Scientist: A methionine sits in a loop of this site, between an acidic stretch and a run of hydrophobic residues. The target is a DUF2442 domain-containing protein from Bacteroidota, and the design is a 64-residue minibinder.

The target sequence: MKVREEFVAYRTTLIGIEAAEYIGQFRIRVLFKDKTEKTVDFRPFLRQSTHPEIQKYLDEVHFRNFKVKDDNLQWGDYEMIFPISELYKGKISF

The starting binder: QSLKEYLKQLLEYMIEEMEKEGISPDKPVEFEFRLPNGEVVEAEVYSKSDAIQVIGYIFFKLSQ

A model of the two together, with the target as the first chain:
Amino acid sequence: MKVREEFVAYRTTLIGIEAAEYIGQFRIRVLFKDKTEKTVDFRPFLRQSTHPEIQKYLDEVHFRNFKVKDDNLQWGDYEMIFPISELYKGKISF
Amino acid sequence: QSLKEYLKQLLEYMIEEMEKEGISPDKPVEFEFRLPNGEVVEAEVYSKSDAIQVIGYIFFKLSQ
Repeated sequence: MKVREEFVAYRTTLIGIEAAEYIGQFRIRVLFKDKTEKTVDFRPFLRQSTHPEIQKYLDEVHFRNFKVKDDNLQWGDYEMIFPISELYKGKISF
Repeated sequence: QSLKEYLKQLLEYMIEEMEKEGISPDKPVEFEFRLPNGEVVEAEVYSKSDAIQVIGYIFFKLSQ
């Protein structure tokens, strides 16, 4: 599988993240720079993960401590970070 | 090696290569990574933001 095709197509329409707001229940409202808003539910991803470093984010106190940096949403120092393509779709696909 | 440490090492490597090669809208740096799960990721990176997107993709593939 090649990421290049995905990133090239995505990059030509690349819309960074302008802001993000926690709205409870492991959902985050993401505002993209093109003014699109998406509410993303992270529970399916978190419940499915077997990585201890990720599972700690099932604790809402840890989960809500995200930030927007370098036009992307992230937790910790790269402990958890998602492709903007998944966030822009409004759901985390497996 | 933890997933976080792996991703940070990849990001640092990409940033060092981009600084060495020089990047611009018309001159990307190309990367090829063989992931621990056996997948190969090929990416053209035009900026630090692109490199971070590659890291996000790799995180997503390895966290499942």

Colleague: Every structure and binding outcome here is computed, not measured. Each step is compared with the baseline, the best design so far.

Scientist: Does Y57M, in the binder's second helix, impair binding?

Colleague: No, it improves predicted binding and joins the baseline. Tyrosine lies against target M1, V3 and F7, while methionine keeps only F7. Elsewhere, binder K4 gains a backbone hydrogen bond to target E53, and binder K61 a salt bridge to target E5, as some strand packing disappears. A flexible side chain may let the binder settle better.

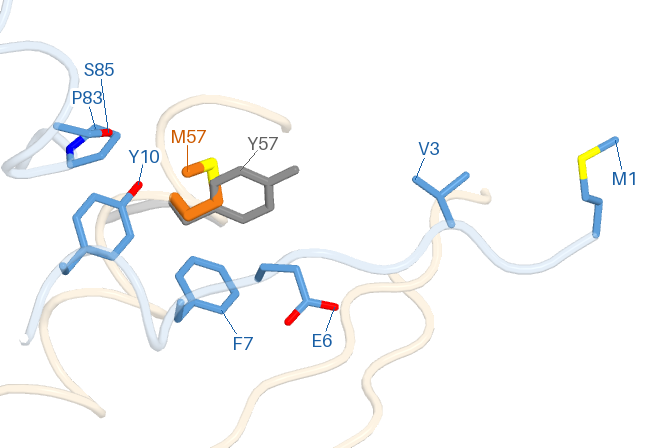
Y57M near target M1, V3 and F7, with the old side chain gray, the new one orange and target residues blue. Each close-up shows one of several predicted models, with close polar atoms joined by dashes; the discussion ignores those that don't recur across predictions.

Scientist: Does F59A, on the same helix, make it a weaker binder?

Colleague: Yes, far weaker in the prediction, so F59 stays. Its ring nestles among target F45, I54, M80, I81 and F82. With alanine, the binder cannot be placed reliably, probably because a methyl group leaves that hydrophobic pocket unfilled.

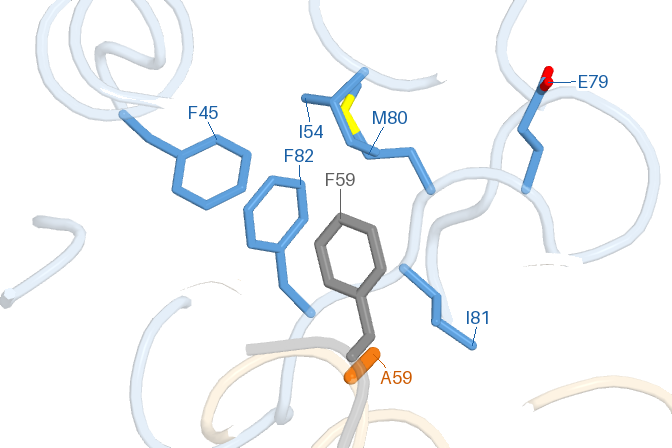
F59A with target F45, I54, M80, I81 and F82.

Scientist: Is E32W, in the first strand, stronger or weaker than the baseline?

Colleague: Neither, it is predicted to be about on par, and E32 remains. Neither side chain makes lasting contact with the target, so the large ring apparently has nothing to grip.

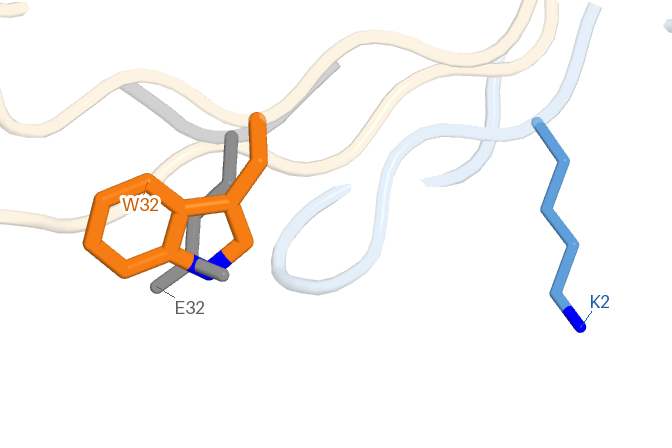
E32W with target K2.

Scientist: How does S63M, at the end of the second helix, fare?

Colleague: It fares better in the model and is carried forward. Serine touches only target F45, whereas methionine also reaches H51 and I54. A few contacts elsewhere are lost, including the salt bridge from binder E42 to target R4, but fuller coverage of the pocket's rim seems to outweigh them.

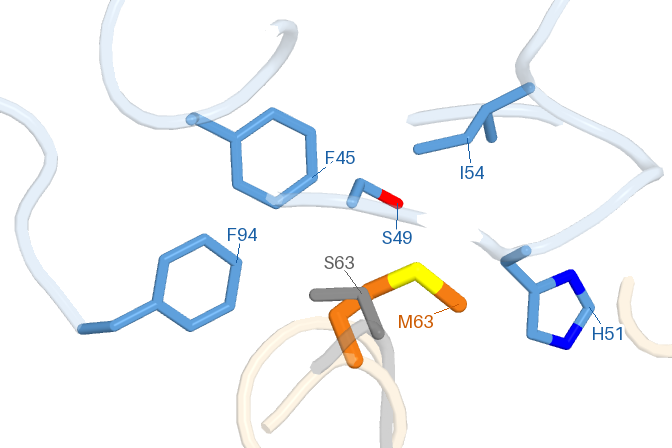
S63M with target F45, H51 and I54.

Scientist: Is F59Y an improvement or a regression?

Colleague: A large predicted regression, so phenylalanine stays. Tyrosine still meets target F45, M80, I81 and F82, but loses I54. Its hydroxyl is the only addition, which suggests the pocket has little tolerance for a polar tip or the extra length.

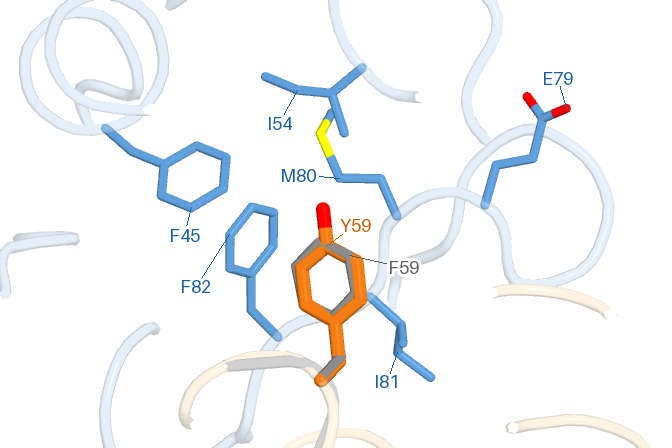
F59Y among target F45, I54, M80, I81 and F82.

Scientist: Does I52L, earlier in the second helix, impair binding?

Colleague: Yes, predicted binding is badly impaired, and I52 is kept. Isoleucine rests on target D70, and leucine adds N72, Y78 and I81. Those extra contacts do not explain the loss. Moving the branch one carbon outward may give the wrong shape for this space.

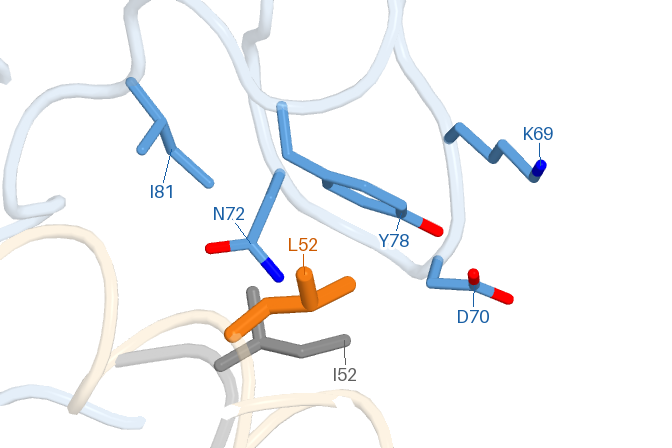
I52L with target D70, N72, Y78 and I81.

Scientist: Back in the pocket, does F59H weaken the binder?

Colleague: Yes, it is predicted to be much weaker and is dropped. Histidine hydrogen bonds to the backbone of target E79 and I81, but of phenylalanine's packing partners it keeps only M80 and I81. Polar bonds apparently cannot replace the lost hydrophobic packing.

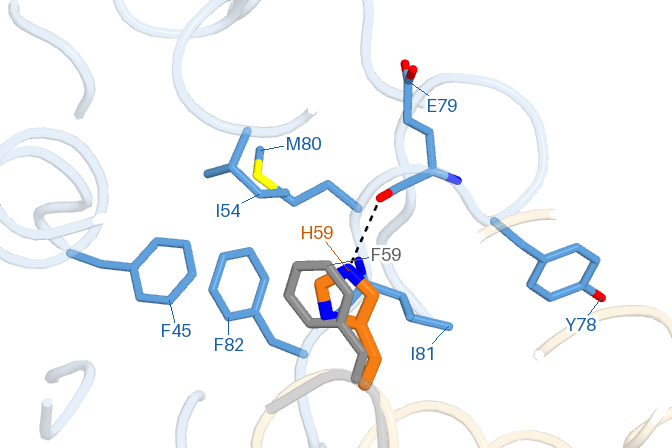
F59H with target F45, E79, M80 and I81.

Scientist: Is L3V in the first helix, with E42I in the second strand, stronger or weaker?

Colleague: Neither, the pair is modelled as about level, and the baseline stands. L3 touches target H51 and makes a backbone hydrogen bond to E53, while valine only grazes E53. E42 has no stable partner in this baseline, and isoleucine just brushes target R4 and E5. Binder K4 gains contact with target Y78, so small changes may cancel.

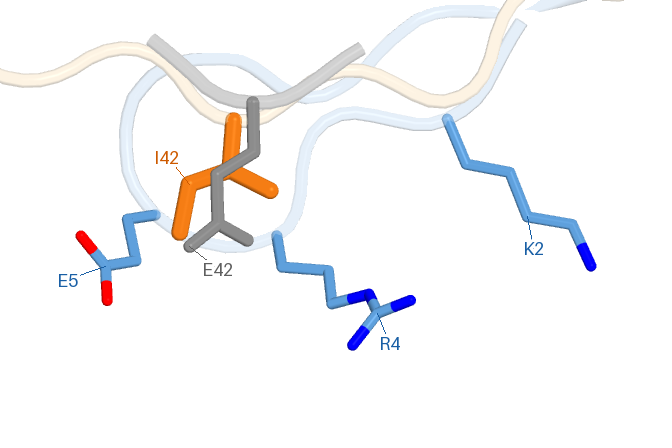
E42I with target K2, R4 and E5.

Scientist: How does I52M, in the second helix, compare with the baseline?

Colleague: It fares worse in the prediction and is set aside. Methionine keeps target D70 and adds Y78. Binder S49 gains contact with target D71, while binder K4 loses its hydrogen bond to the backbone of target G76. As with leucine, reaching toward Y78 from here seems unhelpful.

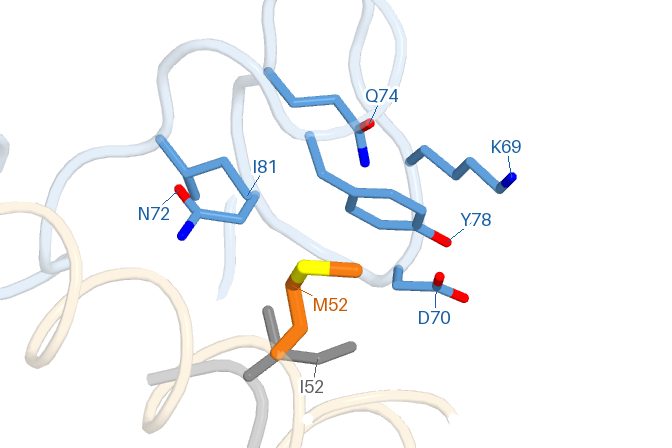
I52M with target D70 and Y78.

Scientist: Is F60W, next to binder F59, an improvement or a regression?

Colleague: A predicted improvement, and it enters the baseline. Tryptophan retains phenylalanine's contacts with target F45, F82, P83, E86 and I92, and adds S93. This broad, mostly nonpolar surface appears to have room for the larger ring.

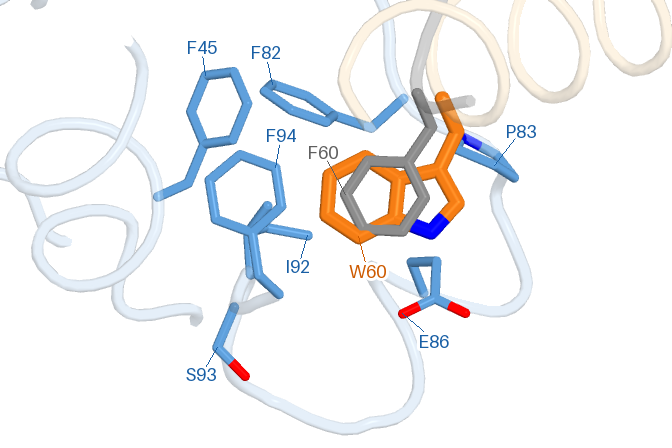
F60W with target F45, F82, P83, E86, I92 and S93.

Scientist: Does E30T, in the first strand, impair binding?

Colleague: No, computed binding is about unchanged, and the mutation is not adopted. Neither residue engages the target consistently, which is probably why losing the charge matters little.

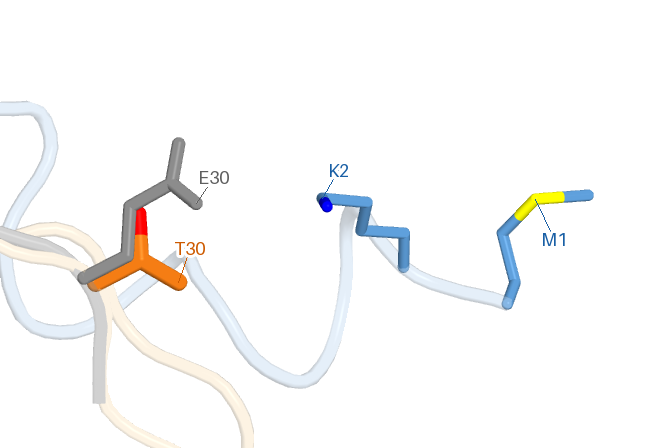
E30T with target M1 and K2.

Scientist: Does M57L, in the second helix, make a weaker binder?

Colleague: No, predicted binding is much the same, so M57 stays. Methionine now lies against target P83, whereas leucine meets F7. Binder E39 also comes near target E5, a like charge. Either aliphatic side chain seems acceptable here.

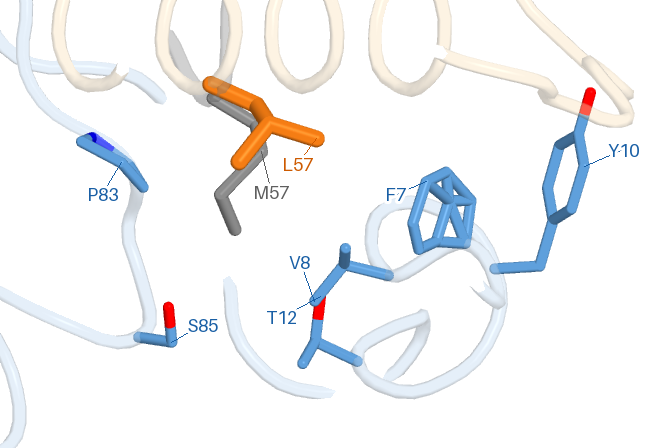
M57L with target F7 and P83.

Scientist: Are K4L and M63L together, one in each helix, stronger or weaker than the baseline?

Colleague: Far weaker, by prediction, and neither is kept. K4 hydrogen bonds to the backbone of target G76 and lies along D77 and E79. Leucine there contacts E53, I54 and E79, with a backbone hydrogen bond to E53. At binder position 63, leucine keeps target F45 but loses H51.

The whole binder also shifts. Despite some new contacts, its F59 loses target M80, its W60 loses target F82, and its K8 loses target Y78. Disturbed aromatic packing may be the cost, but neither mutation can be blamed alone.

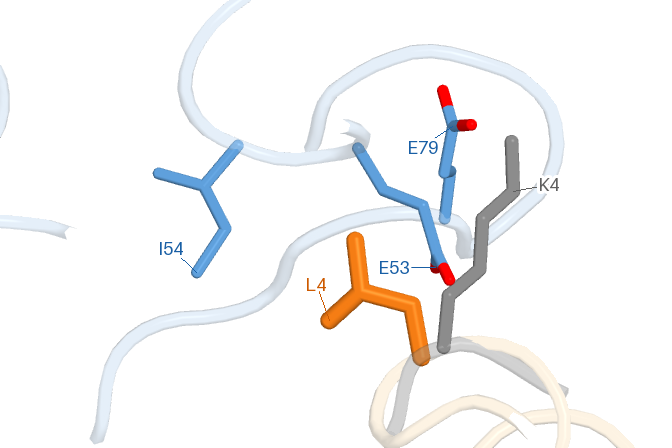
K4L with target E53, I54 and E79, the old binder overlaid on the new pose.

Scientist: How do E42R and E44Q, both in the second strand, fare?

Colleague: About equally with the baseline in the model, so it stands. Here E42 forms a salt bridge with target R4, and E44 skims M1 and K2. Arginine instead touches target F7 and pairs backbone to backbone with F7 and V8, while glutamine's backbone pairs with V8. This looks like an even trade along the target's N-terminal stretch.

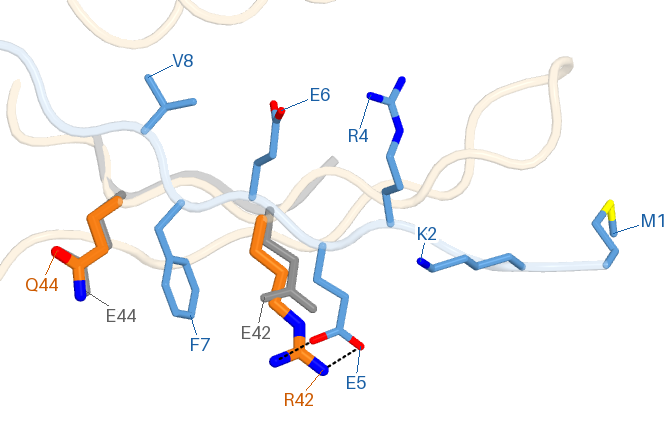
E42R and E44Q with target R4, F7 and V8.

Scientist: Is Y46I, in the loop before the second helix, an improvement or a regression?

Colleague: Neither, it is expected to perform on par, and Y46 remains. Tyrosine leans on target R11, which isoleucine hardly reaches, while binder Q53 gains a hydrogen bond to the backbone of target I84. The ring's contact may be minor, or offset by that bond.

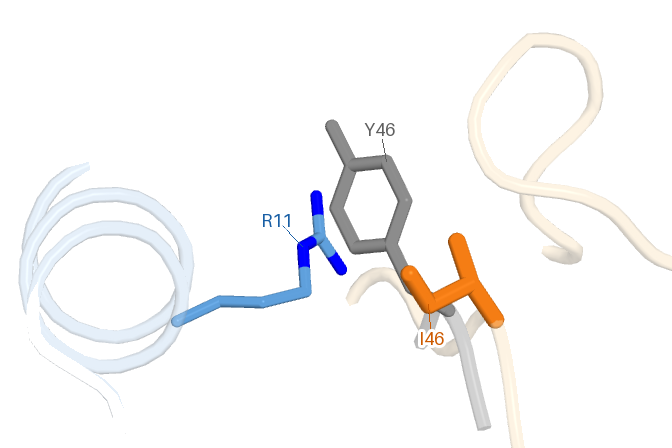
Y46I with target R11.

Scientist: Do L3K in the first helix and F59D in the second impair binding?

Colleague: Yes, severely in the prediction, and both are discarded. Lysine loses L3's backbone hydrogen bond to target E53. Aspartate gives up the ring's pocket packing and only brushes target E79 and I81. The binder shifts, gaining hydrogen bonds through its Q53 but losing contacts through its K4 and K8. A charge in a hydrophobic pocket is the likely problem, given the other F59 variants, though this pair does not isolate it.

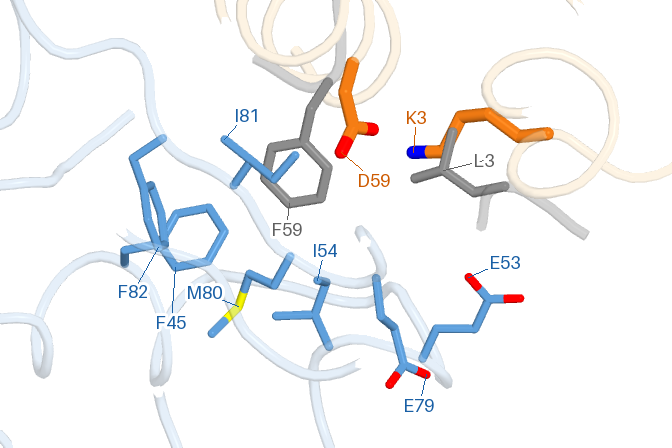
F59D and L3K with target F45, E53, E79 and I81.

Scientist: Do I52V and Q53N, neighbours in the second helix, make the binder weaker?

Colleague: No, it is predicted to be stronger, and both join the baseline. Isoleucine here touches target D70 and N72, and valine keeps just D70. Glutamine rests on target I84, while asparagine also meets L14 and hydrogen bonds to the I84 backbone. Shorter side chains may seat the helix more snugly, but the credit belongs to the pair.

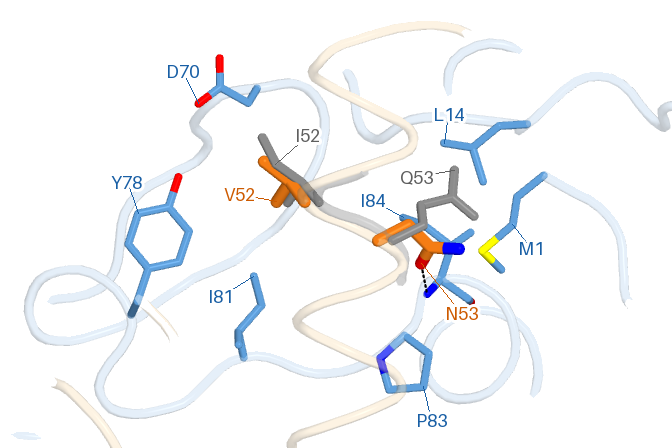
I52V and Q53N with target L14, D70 and I84.

Scientist: Is L3E with L7M, both in the first helix, stronger or weaker?

Colleague: Weaker in the model, so both leucines stay. Position 3 loses its backbone hydrogen bond to target E53 and puts a negative charge beside that glutamate. Position 7 only grazes target Y78 either way. Repulsion is a plausible cause, although the two mutations are not separated.

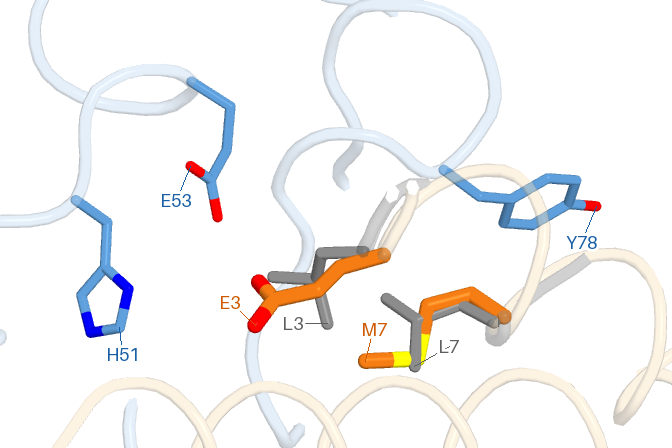
L3E and L7M with target H51, E53 and Y78.

Scientist: How does K4S, in the same helix, fare?

Colleague: About equally, as computed, and K4 is retained. Serine gives up target G76 and D77, keeps E79, and hydrogen bonds to E53 through both backbone and side chain. Binder L3 also gains target H51. One polar arrangement seems able to replace another.

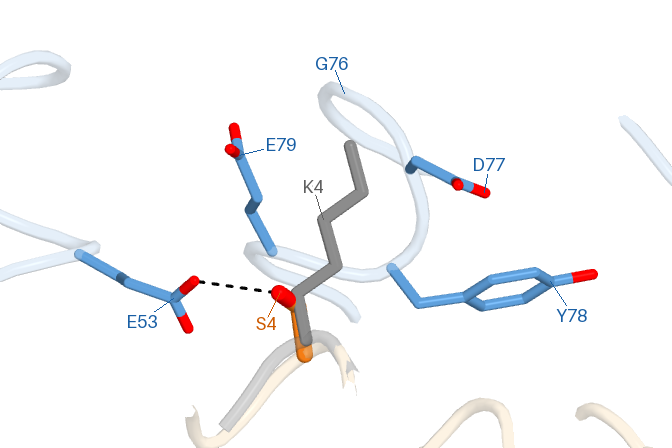
K4S with target E53, G76, D77 and E79.

Scientist: Which design comes out best overall?

Colleague: The one carrying I52V, Q53N, Y57M, F60W and S63M. It is predicted to bind far better than the start, with a confidently modelled interface.

Its sequence: QSLKEYLKQLLEYMIEEMEKEGISPDKPVEFEFRLPNGEVVEAEVYSKSDAVNVIGMIFWKLMQ

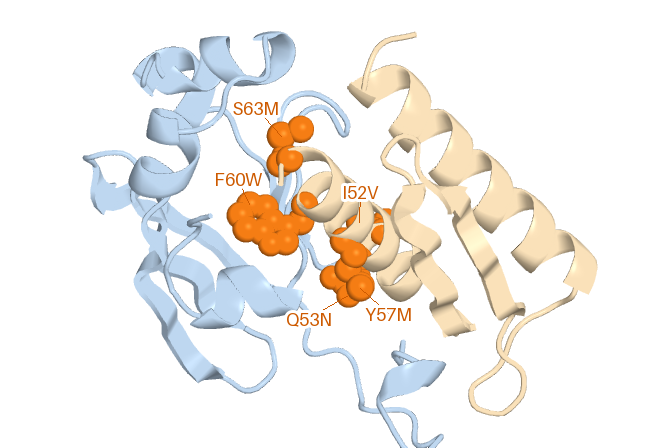
The final complex, with the target pale blue, the binder pale orange and side chains that differ from the start as orange spheres.

Scientist: So what does this target want from a binder?

Colleague: The predictions favor a hydrophobic cluster at the end of the second helix. That means phenylalanine at 59 in the pocket of target F45, I54, M80, I81 and F82, tryptophan at 60 across the neighbouring surface, and methionine at 63 against target F45 and H51. Earlier in that helix, they favor methionine or leucine at 57, and compact valine at 52 paired with asparagine at 53, which bonds to the backbone of target I84.

Around this core, binder K4, K8 and K48 meet acidic target loops, with salt bridges from K8 to target D77 and from K48 to target D70. Of these lysines only K4 is varied, and serine serves about as well. The mutations tried at binder positions 30, 32, 42, 44 and 46 make little predicted difference.

The predictions argue against a small or more polar residue at 59, and against leucine or methionine at 52, even though both add contacts. They also disfavor K4L combined with M63L, and L3E combined with L7M, which brings a negative charge up to target E53.